# Side-chain changes in a nanobody against a helix-turn-helix regulator

The target was a helix-turn-helix transcriptional regulator from Bifidobacterium, and the binder was a nanobody (VHH). The structures and binding effects described here may be plausible, but all were predicted and none was measured.

Target sequence: MKTKLAELRRRTGMSQNELSHATGIRQSRISEFETGRIPTANMTLKTAVCLAKALNAHAEDLLD

Starting nanobody: QLQLVESGGGLVQPGGSLRLSCEASGFAVSTTNMGWYRQAPGKQRELVAFIFSELPNVYADSVKGRFTISRDNAKNTVYLQMNSLRPEDTAIYYCAALFRIRGGTNFYWGKGTPVTVSS

Modelled complex:
């Protein structure tokens, strides 16, 4: 299953670890959102905005 | 009209240094997320370094400690300082600017500047 988060990250060429470094979000948490283990709709607003900034997207683009 | 022009590539011996430049037109580098990517023959294009307007810079593991991305807002230019160059750094280096669009991200690419590291 491919989430919007995973698609956006792969397009930038950043690894999960590199995205983690840029955003301060734990790499394991990024993985959980990317695989759908935790729904992206359950993301805090702060987390969604931070990821979107790093991925050159709007926070709502992270919703599946 | 958006444009990215890379320069500074060339032939260099292992252990040498090069500084790549990417001059932007049509937008301000100060507010734009930008990156250097490279593509070696027979390989996929890969991220080398990324500079954000609001977040820490990011580097590929293979270049950490050797390469530095920076920008000069007055010249509207992004740089890649490449030190301690190795033969495996040989590639065409591309500058990219990333913009938000509906549903995702749009890439604007330069034409590339070749870098060859060989004795």
């Amino acid at each position: 299953m491919k989430t919007k988060l995973a698609e956006l990250r792969r397009r930038t060429g950043m690894s999960q670890n590199e995205l983690s470094h840029a955003t301060g979000i734990r790499q394991s948490r990024i993985s959980e959102f990317e695989t759908g283990r935790i729904p992206t709709a359950n993301m805090t607003l702060k987390t969604a905005v931070c990821l979107a900034k790093a991925l050159n997207a709007h926070a709502e683009d992270l919703l599946d | 009209q958006l444009q990215l022009v890379e320069s500074g590539g060339g032939l260099v011996q292992p252990g040498g240094s090069l500084r790549l430049s990417c001059e932007a037109s049509g937008f301000a580098v100060s507010t734009t997320n930008m990156g250097w990517y490279r593509q070696a023959p027979g390989k996929q294009r890969e991220l080398v370094a990324f500079i954000f307007s609001e977040l820490p810079n990011v580097y590929a593991d293979s270049v950490k400690g050797r390469f530095t991305i920076s920008r000069d807002n007055a010249k509207n230019t992004v740089y890649l300082q490449m030190n301690s160059l190795r033969p495996e750094d040989t590639a065409i280096y591309y500058c990219a600017a990333l913009f938000r669009i509906r549903g995702g991200t749009n890439f604007y690419w330069g034409k590339g500047t070749p870098v060859t590291v060989s004795s």

Residues are numbered sequentially along each chain, without an antibody numbering scheme. The starting nanobody set CDR2 against the target's helices: its Phe52 lay on target Met14, Ala22 and Ala54, its Leu55 rested on target Lys53 and Ala54, and its Glu54 formed a salt bridge with that lysine. Binder Pro56 and Val58 also met target Ala22.

In CDR3, Leu98, Arg100 and Thr105 gathered around the target's Asn56 loop, joined by Asn33 of CDR1, while Phe107 leaned on target Arg11. Framework residues Tyr37 and Leu47 covered the target from Thr12 to Met14. Each mutant below was made from the best nanobody so far, called the baseline, and compared with it.

Mutant 1. Phe52Trp was predicted to diminish binding. The indole kept the contacts with target Met14, Ala22 and Ala54 and added a hydrogen bond to the Ala54 backbone, but binder Leu55 lost touch with target Lys53. The larger ring may have disturbed neighbouring packing by more than the bond repaid. Phenylalanine stayed.

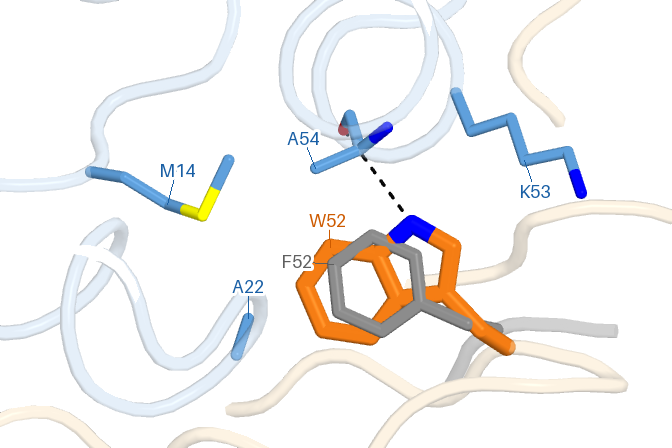
Phe52Trp is shown with the old side chain in gray, the new one in orange, and target Met14, Ala22, Lys53 and Ala54 in blue. In every panel, a dashed line is a polar contact in that particular model; the description keeps to bonds found in a majority of the models.

Mutant 2. Glu54Asp left the score about level. The shorter acid still paired with target Lys53, suggesting that either length could serve. A backbone hydrogen bond from binder Leu98 to target Asn56 disappeared, and the mutation was not kept.

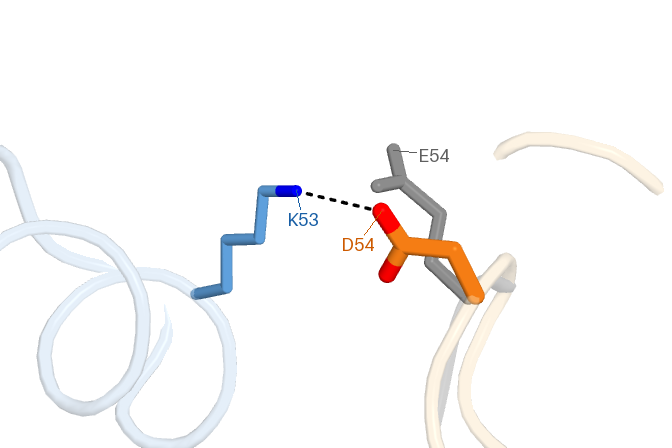
Glu54Asp is shown beside target Lys53.

Mutant 3. Arg100Leu had little effect on predicted binding. Leucine lay along target Asn56, Ala57 and His58 as arginine had, although the hydrogen bond to the Ala57 backbone was gone. Packing seemed to provide much of this position's value here. The baseline stood.

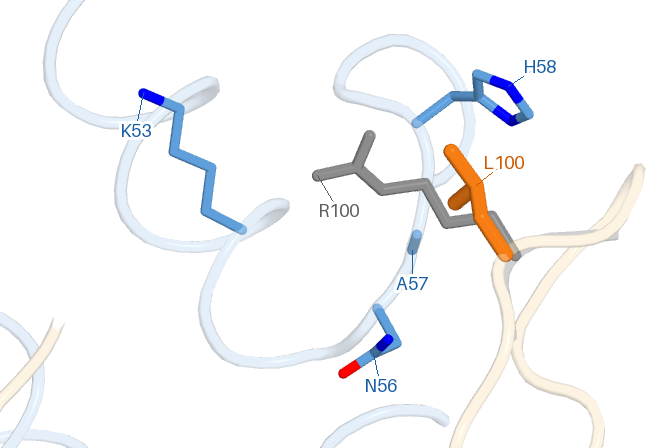
Arg100Leu is shown with target Lys53, Asn56, Ala57 and His58.

Mutant 4. Leu55Val was far inferior by the score and was dropped. Leucine had reached target Lys53 and Ala54, whereas the mutant could not be placed reliably on the target. Valine, shorter and branched close to the backbone, may have been unable to span the gap.

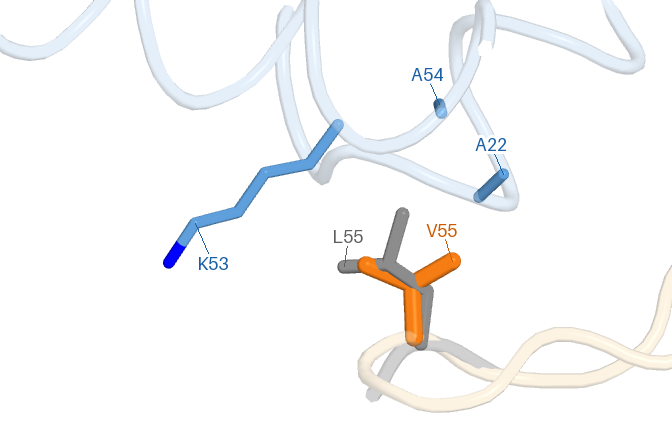
Leu55Val is shown with target Ala22, Lys53 and Ala54.

Mutant 5. Phe50Tyr, Phe52Asp and Ile101His together were predicted to diminish binding sharply, and gave no dependable model of the complex. Binder Phe50 and Ile101 had only grazed the target, while Phe52 had covered target Met14, Ala22 and Ala54. Placing a charge on that nonpolar patch was a likely cost, though the mutations could not be judged separately. None was kept.

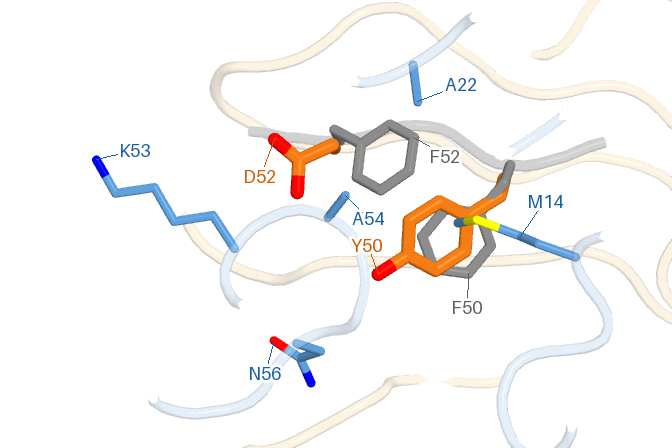
Phe52Asp and Phe50Tyr are shown with target Met14, Ala22, Lys53, Ala54 and Asn56.

Mutant 6. Phe50Ser scored on a par with the baseline, which was retained. The ring had only brushed target Asn56, and serine made no lasting contact, so the ring appeared dispensable. Elsewhere, binder Val58 gained target Met14, while binder Asp61 came near the similarly charged target Glu18.

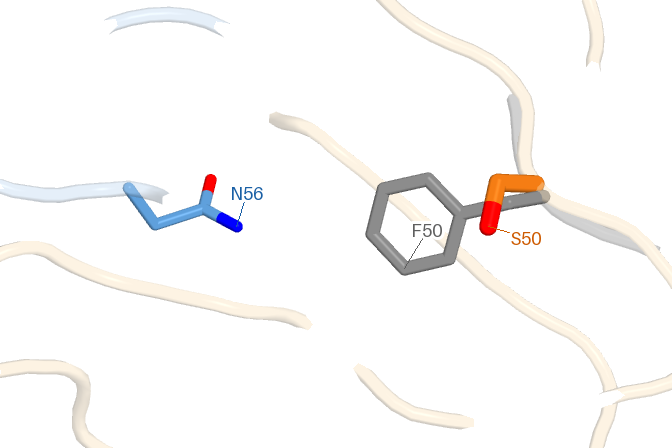
Phe50Ser is shown near target Asn56.

Mutant 7. Leu55Phe was predicted to boost binding and became the baseline. Where leucine had touched target Lys53 and Ala54, phenylalanine also reached Ala22, Thr23 and Cys50. Binder Glu54 gained packing against target Lys53 as well. The broad, flat ring probably filled the space between these helical segments more completely.

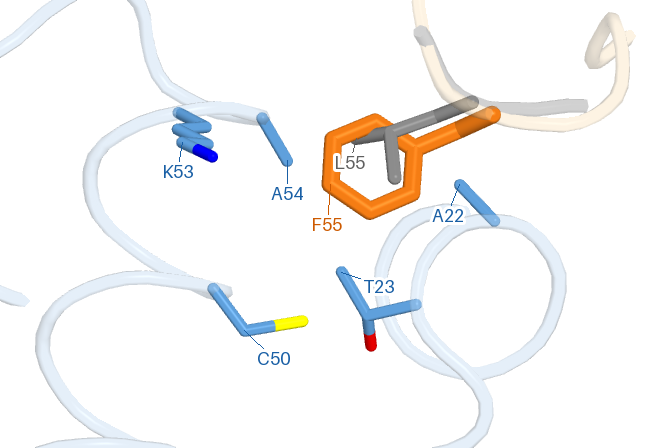
Leu55Phe is shown with target Ala22, Thr23, Cys50, Lys53 and Ala54.

Mutant 8. Gly103Lys, Gly104Ser and Phe107Ile together made no clear difference to the score. Binder position 103 lost a backbone hydrogen bond to target Asp61, and both serine and isoleucine merely skimmed target Arg11. New packing between binder Leu98 and target Thr12 may have offset the losses. The set was not carried forward.

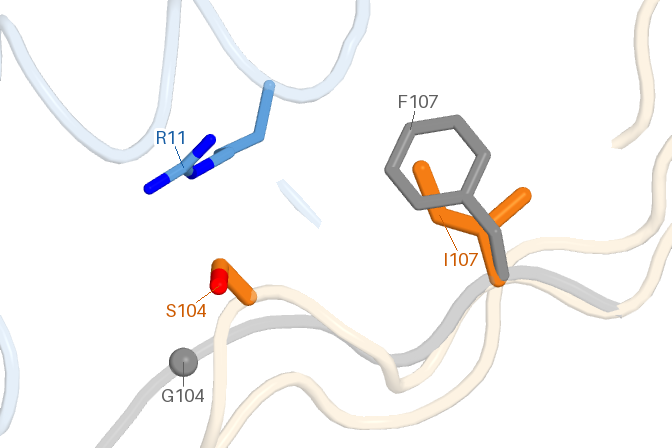
Gly104Ser and Phe107Ile are shown near target Arg11, with the old binder laid onto the new pose.

Mutant 9. Phe107Trp was inferior by the score and was set aside. Tryptophan kept the contact with target Arg11 and extended to Thr12. The contacts did not explain the decline, a reminder that touching more of the target need not improve a design.

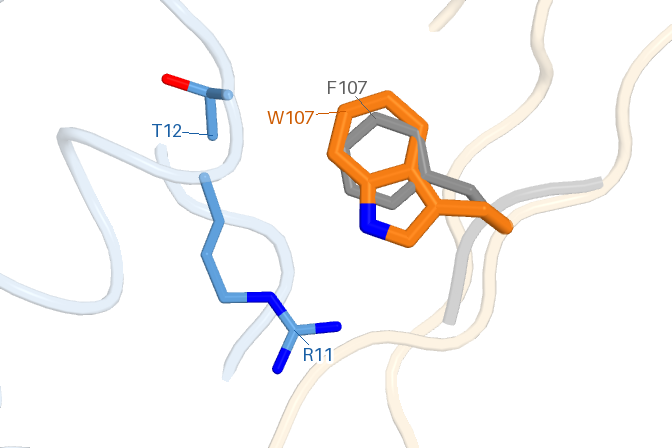
Phe107Trp is shown with target Arg11 and Thr12.

Mutant 10. With Phe55Ile, predicted binding fell steeply. Isoleucine held on to target Ala22 and Ala54 but gave up Thr23, Cys50 and Lys53. Taken with the valine result, this suggested that being hydrophobic was not enough, and that β-branched side chains lacked the reach or shape for this site. Phenylalanine remained.

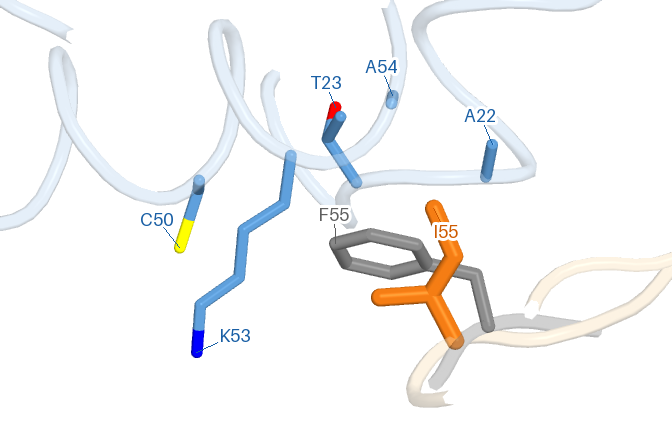
Phe55Ile is shown with target Ala22, Thr23, Cys50, Lys53 and Ala54.

Mutant 11. Phe107Leu was superior by the score and joined Leu55Phe in the baseline. The side chain's contact moved from target Arg11 to Thr12, and binder Leu98 gained packing against target Thr12 and Leu55. Binder Asn33 traded its contacts with target Asn56 for a hydrogen bond to the target's Ala54 backbone. A smaller nonpolar residue may have let the surrounding interface settle more snugly.

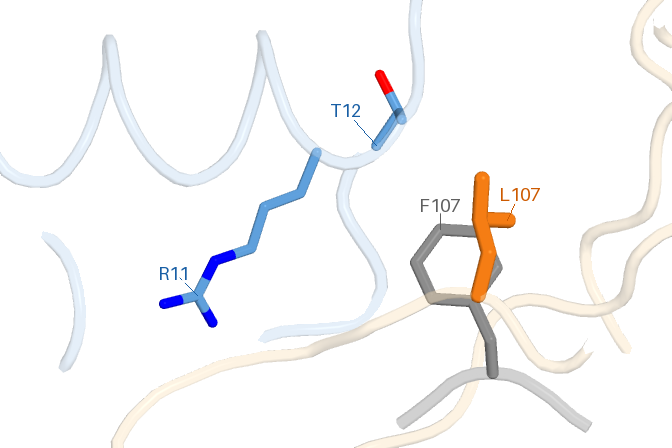
Phe107Leu is shown with target Arg11 and Thr12.

Mutant 12. Leu107Gln was predicted to diminish binding, so leucine stayed. Glutamine replaced the packing against target Thr12 with a hydrogen bond to the target's Arg11 backbone, and binder Leu98 lost its contact with target Leu55. An amide must shed water to bond at an interface, which may have made this a poor exchange.

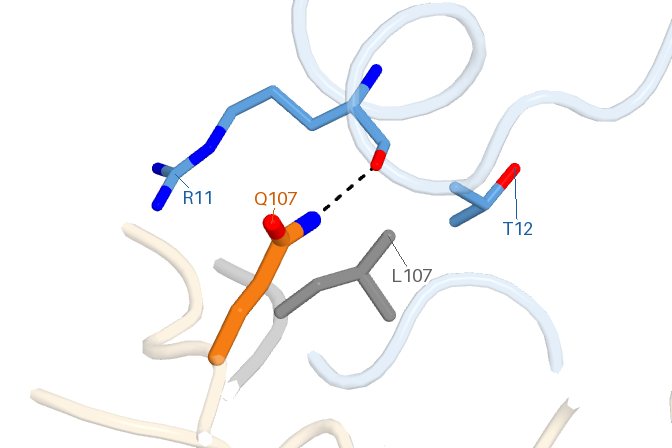
Leu107Gln is shown with target Arg11 and Thr12.

Mutant 13. Ser53Ala was neutral by the score. Neither side chain engaged the target steadily, and the loss of a backbone hydrogen bond from binder Gly103 to target Lys4 carried no evident cost. The baseline was unchanged.

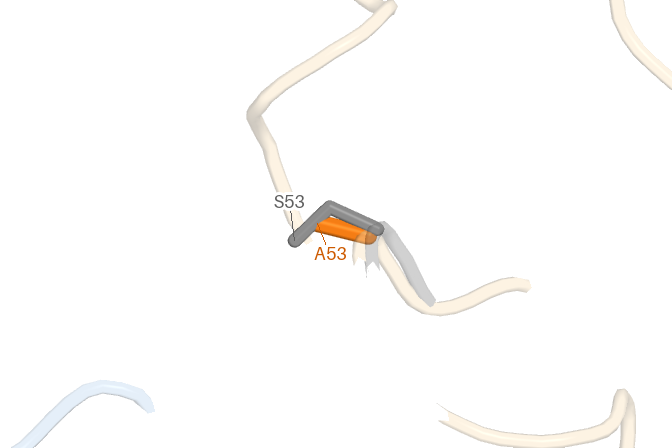
Ser53Ala is shown with no target residue close enough to draw.

Mutant 14. The combination of Phe52His, Phe55Met and Gly103Ala scored far below the baseline and was discarded. Histidine bonded to the backbone of target Ala54 but lost Met14 and Ala22, while methionine lost target Ala22 and Cys50. The backbone bond from binder position 103 shifted from target Lys4 to Arg11. Thinner coverage of the nonpolar patch was a plausible cause, although no mutation was tested alone.

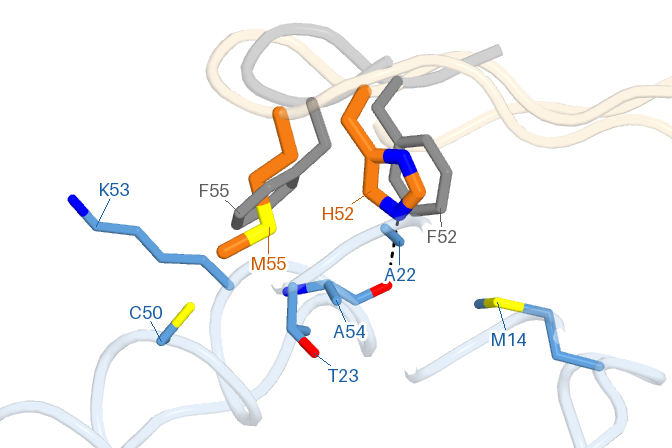
Phe55Met and Phe52His are shown with target Met14, Ala22, Thr23, Cys50, Lys53 and Ala54.

Mutant 15. Tyr59His, Arg100Ser and Gly103Leu were jointly inferior by the score. Arginine had lain against target Asn56 and His58 and bonded to the Asn56 backbone, whereas serine scarcely reached that loop. Binder position 103 lost its bond to target Lys4, and position 59 stayed at the fringe of target Glu18. Reduced CDR3 contact may have been responsible. The baseline held.

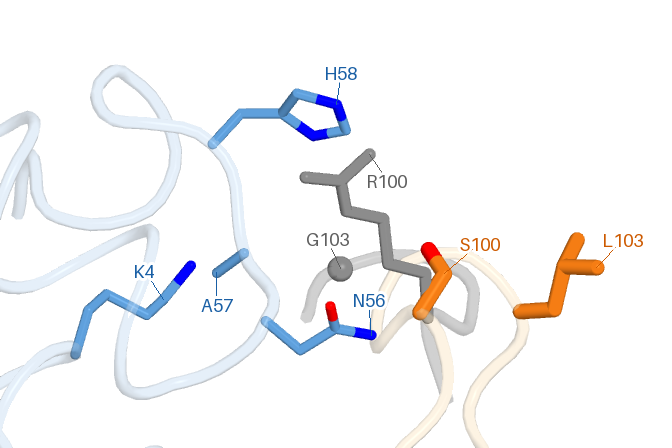
Arg100Ser and Gly103Leu are shown with target Lys4, Asn56, Ala57 and His58.

Mutant 16. Gly104Ala left predicted binding much as it was and was not adopted. Glancing contacts with target Leu8 and Asp61 gave way to an equally faint one with Arg11. The position apparently had room for a side chain, but a methyl group offered little.

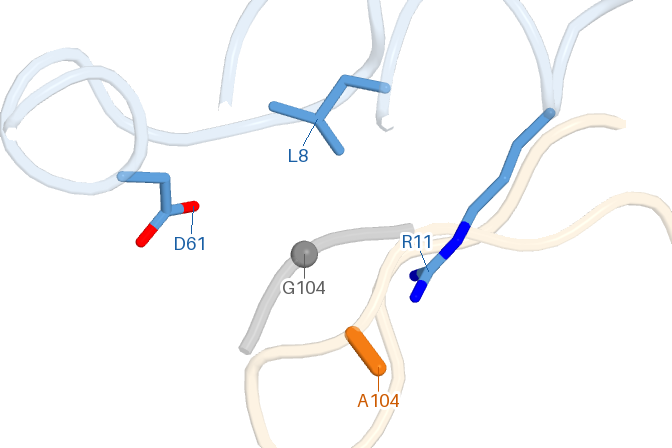
Gly104Ala is shown with target Leu8, Arg11 and Asp61.

Mutant 17. Gly103Tyr roughly tied with the baseline by the score. The backbone hydrogen bond switched from target Lys4 to Arg11, and the ring found no steady partner, which probably explained why so much added bulk mattered so little. Glycine was kept.

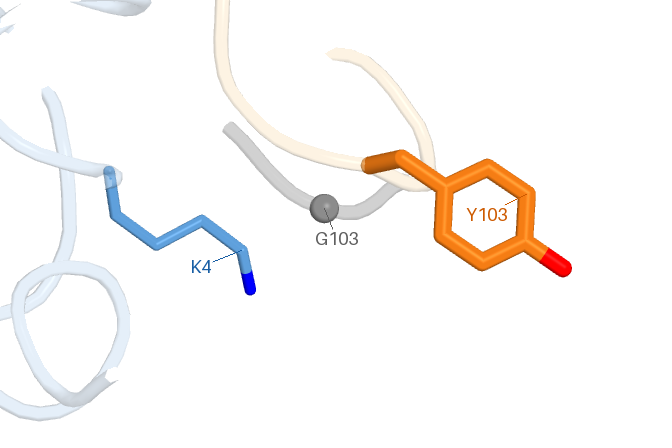
Gly103Tyr is shown near target Lys4.

Mutant 18. Ser53Ala, Tyr59His and Gly104Glu together were predicted to boost binding, and all three entered the baseline. Where glycine had hardly met the target, glutamate lay against target Arg11 and formed a salt bridge with it. Binder Glu54 also regained its salt bridge to target Lys53. Binder Ala53 made no steady contact and His59 only grazed target Glu18, so the new charge pair was the likeliest contributor, though it was never tested alone.

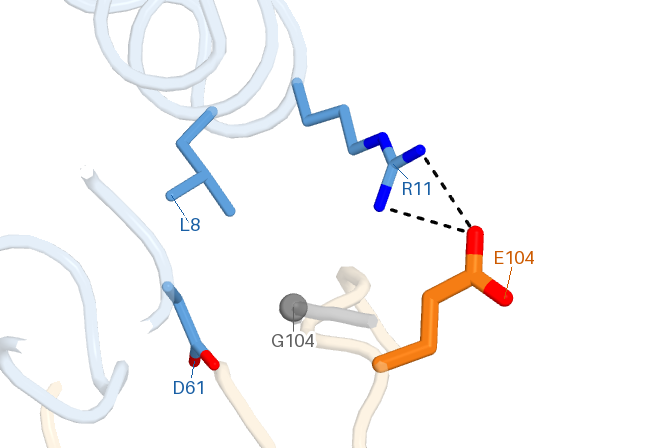
Gly104Glu is shown with target Leu8, Arg11 and Asp61.

Mutant 19. Val58Tyr was far inferior by the score and was rejected. Valine had packed against target Glu18 and Ala22; tyrosine added a hydrogen bond to the first but left the second. Binder Leu47 lost target Gly13 and Met14, and binder Tyr37 lost its packing against target Thr12. The bulky ring probably pushed the framework out of position.

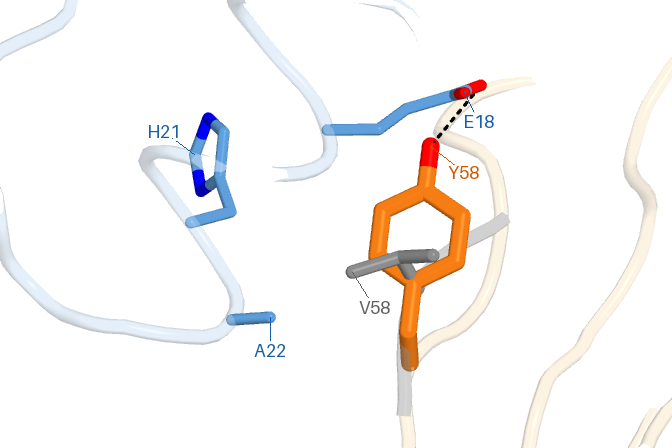
Val58Tyr is shown with target Glu18, His21 and Ala22.

The best design overall was mutant 18, which carried Ser53Ala, Leu55Phe, Tyr59His, Gly104Glu and Phe107Leu. It was far superior to the starting nanobody by the score, and its interface was predicted with confidence.

Final nanobody: QLQLVESGGGLVQPGGSLRLSCEASGFAVSTTNMGWYRQAPGKQRELVAFIFAEFPNVHADSVKGRFTISRDNAKNTVYLQMNSLRPEDTAIYYCAALFRIRGETNLYWGKGTPVTVSS

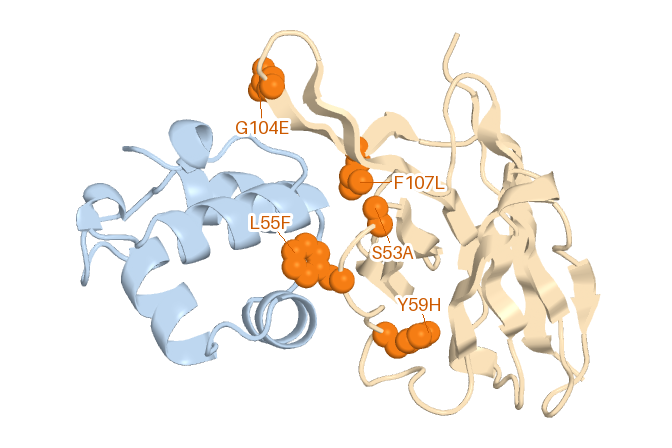
The whole final complex is shown with the target in pale blue, the binder in pale orange, and the side chains that differ from the start as orange spheres.

Against this target, the predictions favored phenylalanines at binder positions 52 and 55, covering the patch formed by target Met14, Ala22, Thr23, Cys50, Lys53 and Ala54. They preferred compact valine at binder position 58, with framework Tyr37 and Leu47 seated along target Thr12 to Met14, and leucine at position 107 against target Thr12. Around this core, the best model paired acids at binder positions 54 and 104 with target Lys53 and Arg11. Binder Asn33 bonded to the target backbone, while Leu98, Thr105 and residue 100, where arginine and leucine scored alike, held the target's Asn56 loop.

Binder positions 50, 53 and 103 tolerated the single mutations tried. The predictions disfavored β-branched residues at 55, tryptophan at 52 or 107, glutamine at 107, tyrosine at 58, and combinations that made 52 polar or shortened 100 to serine. An added hydrogen bond did not improve predicted binding when it came at the expense of well-fitted nonpolar packing.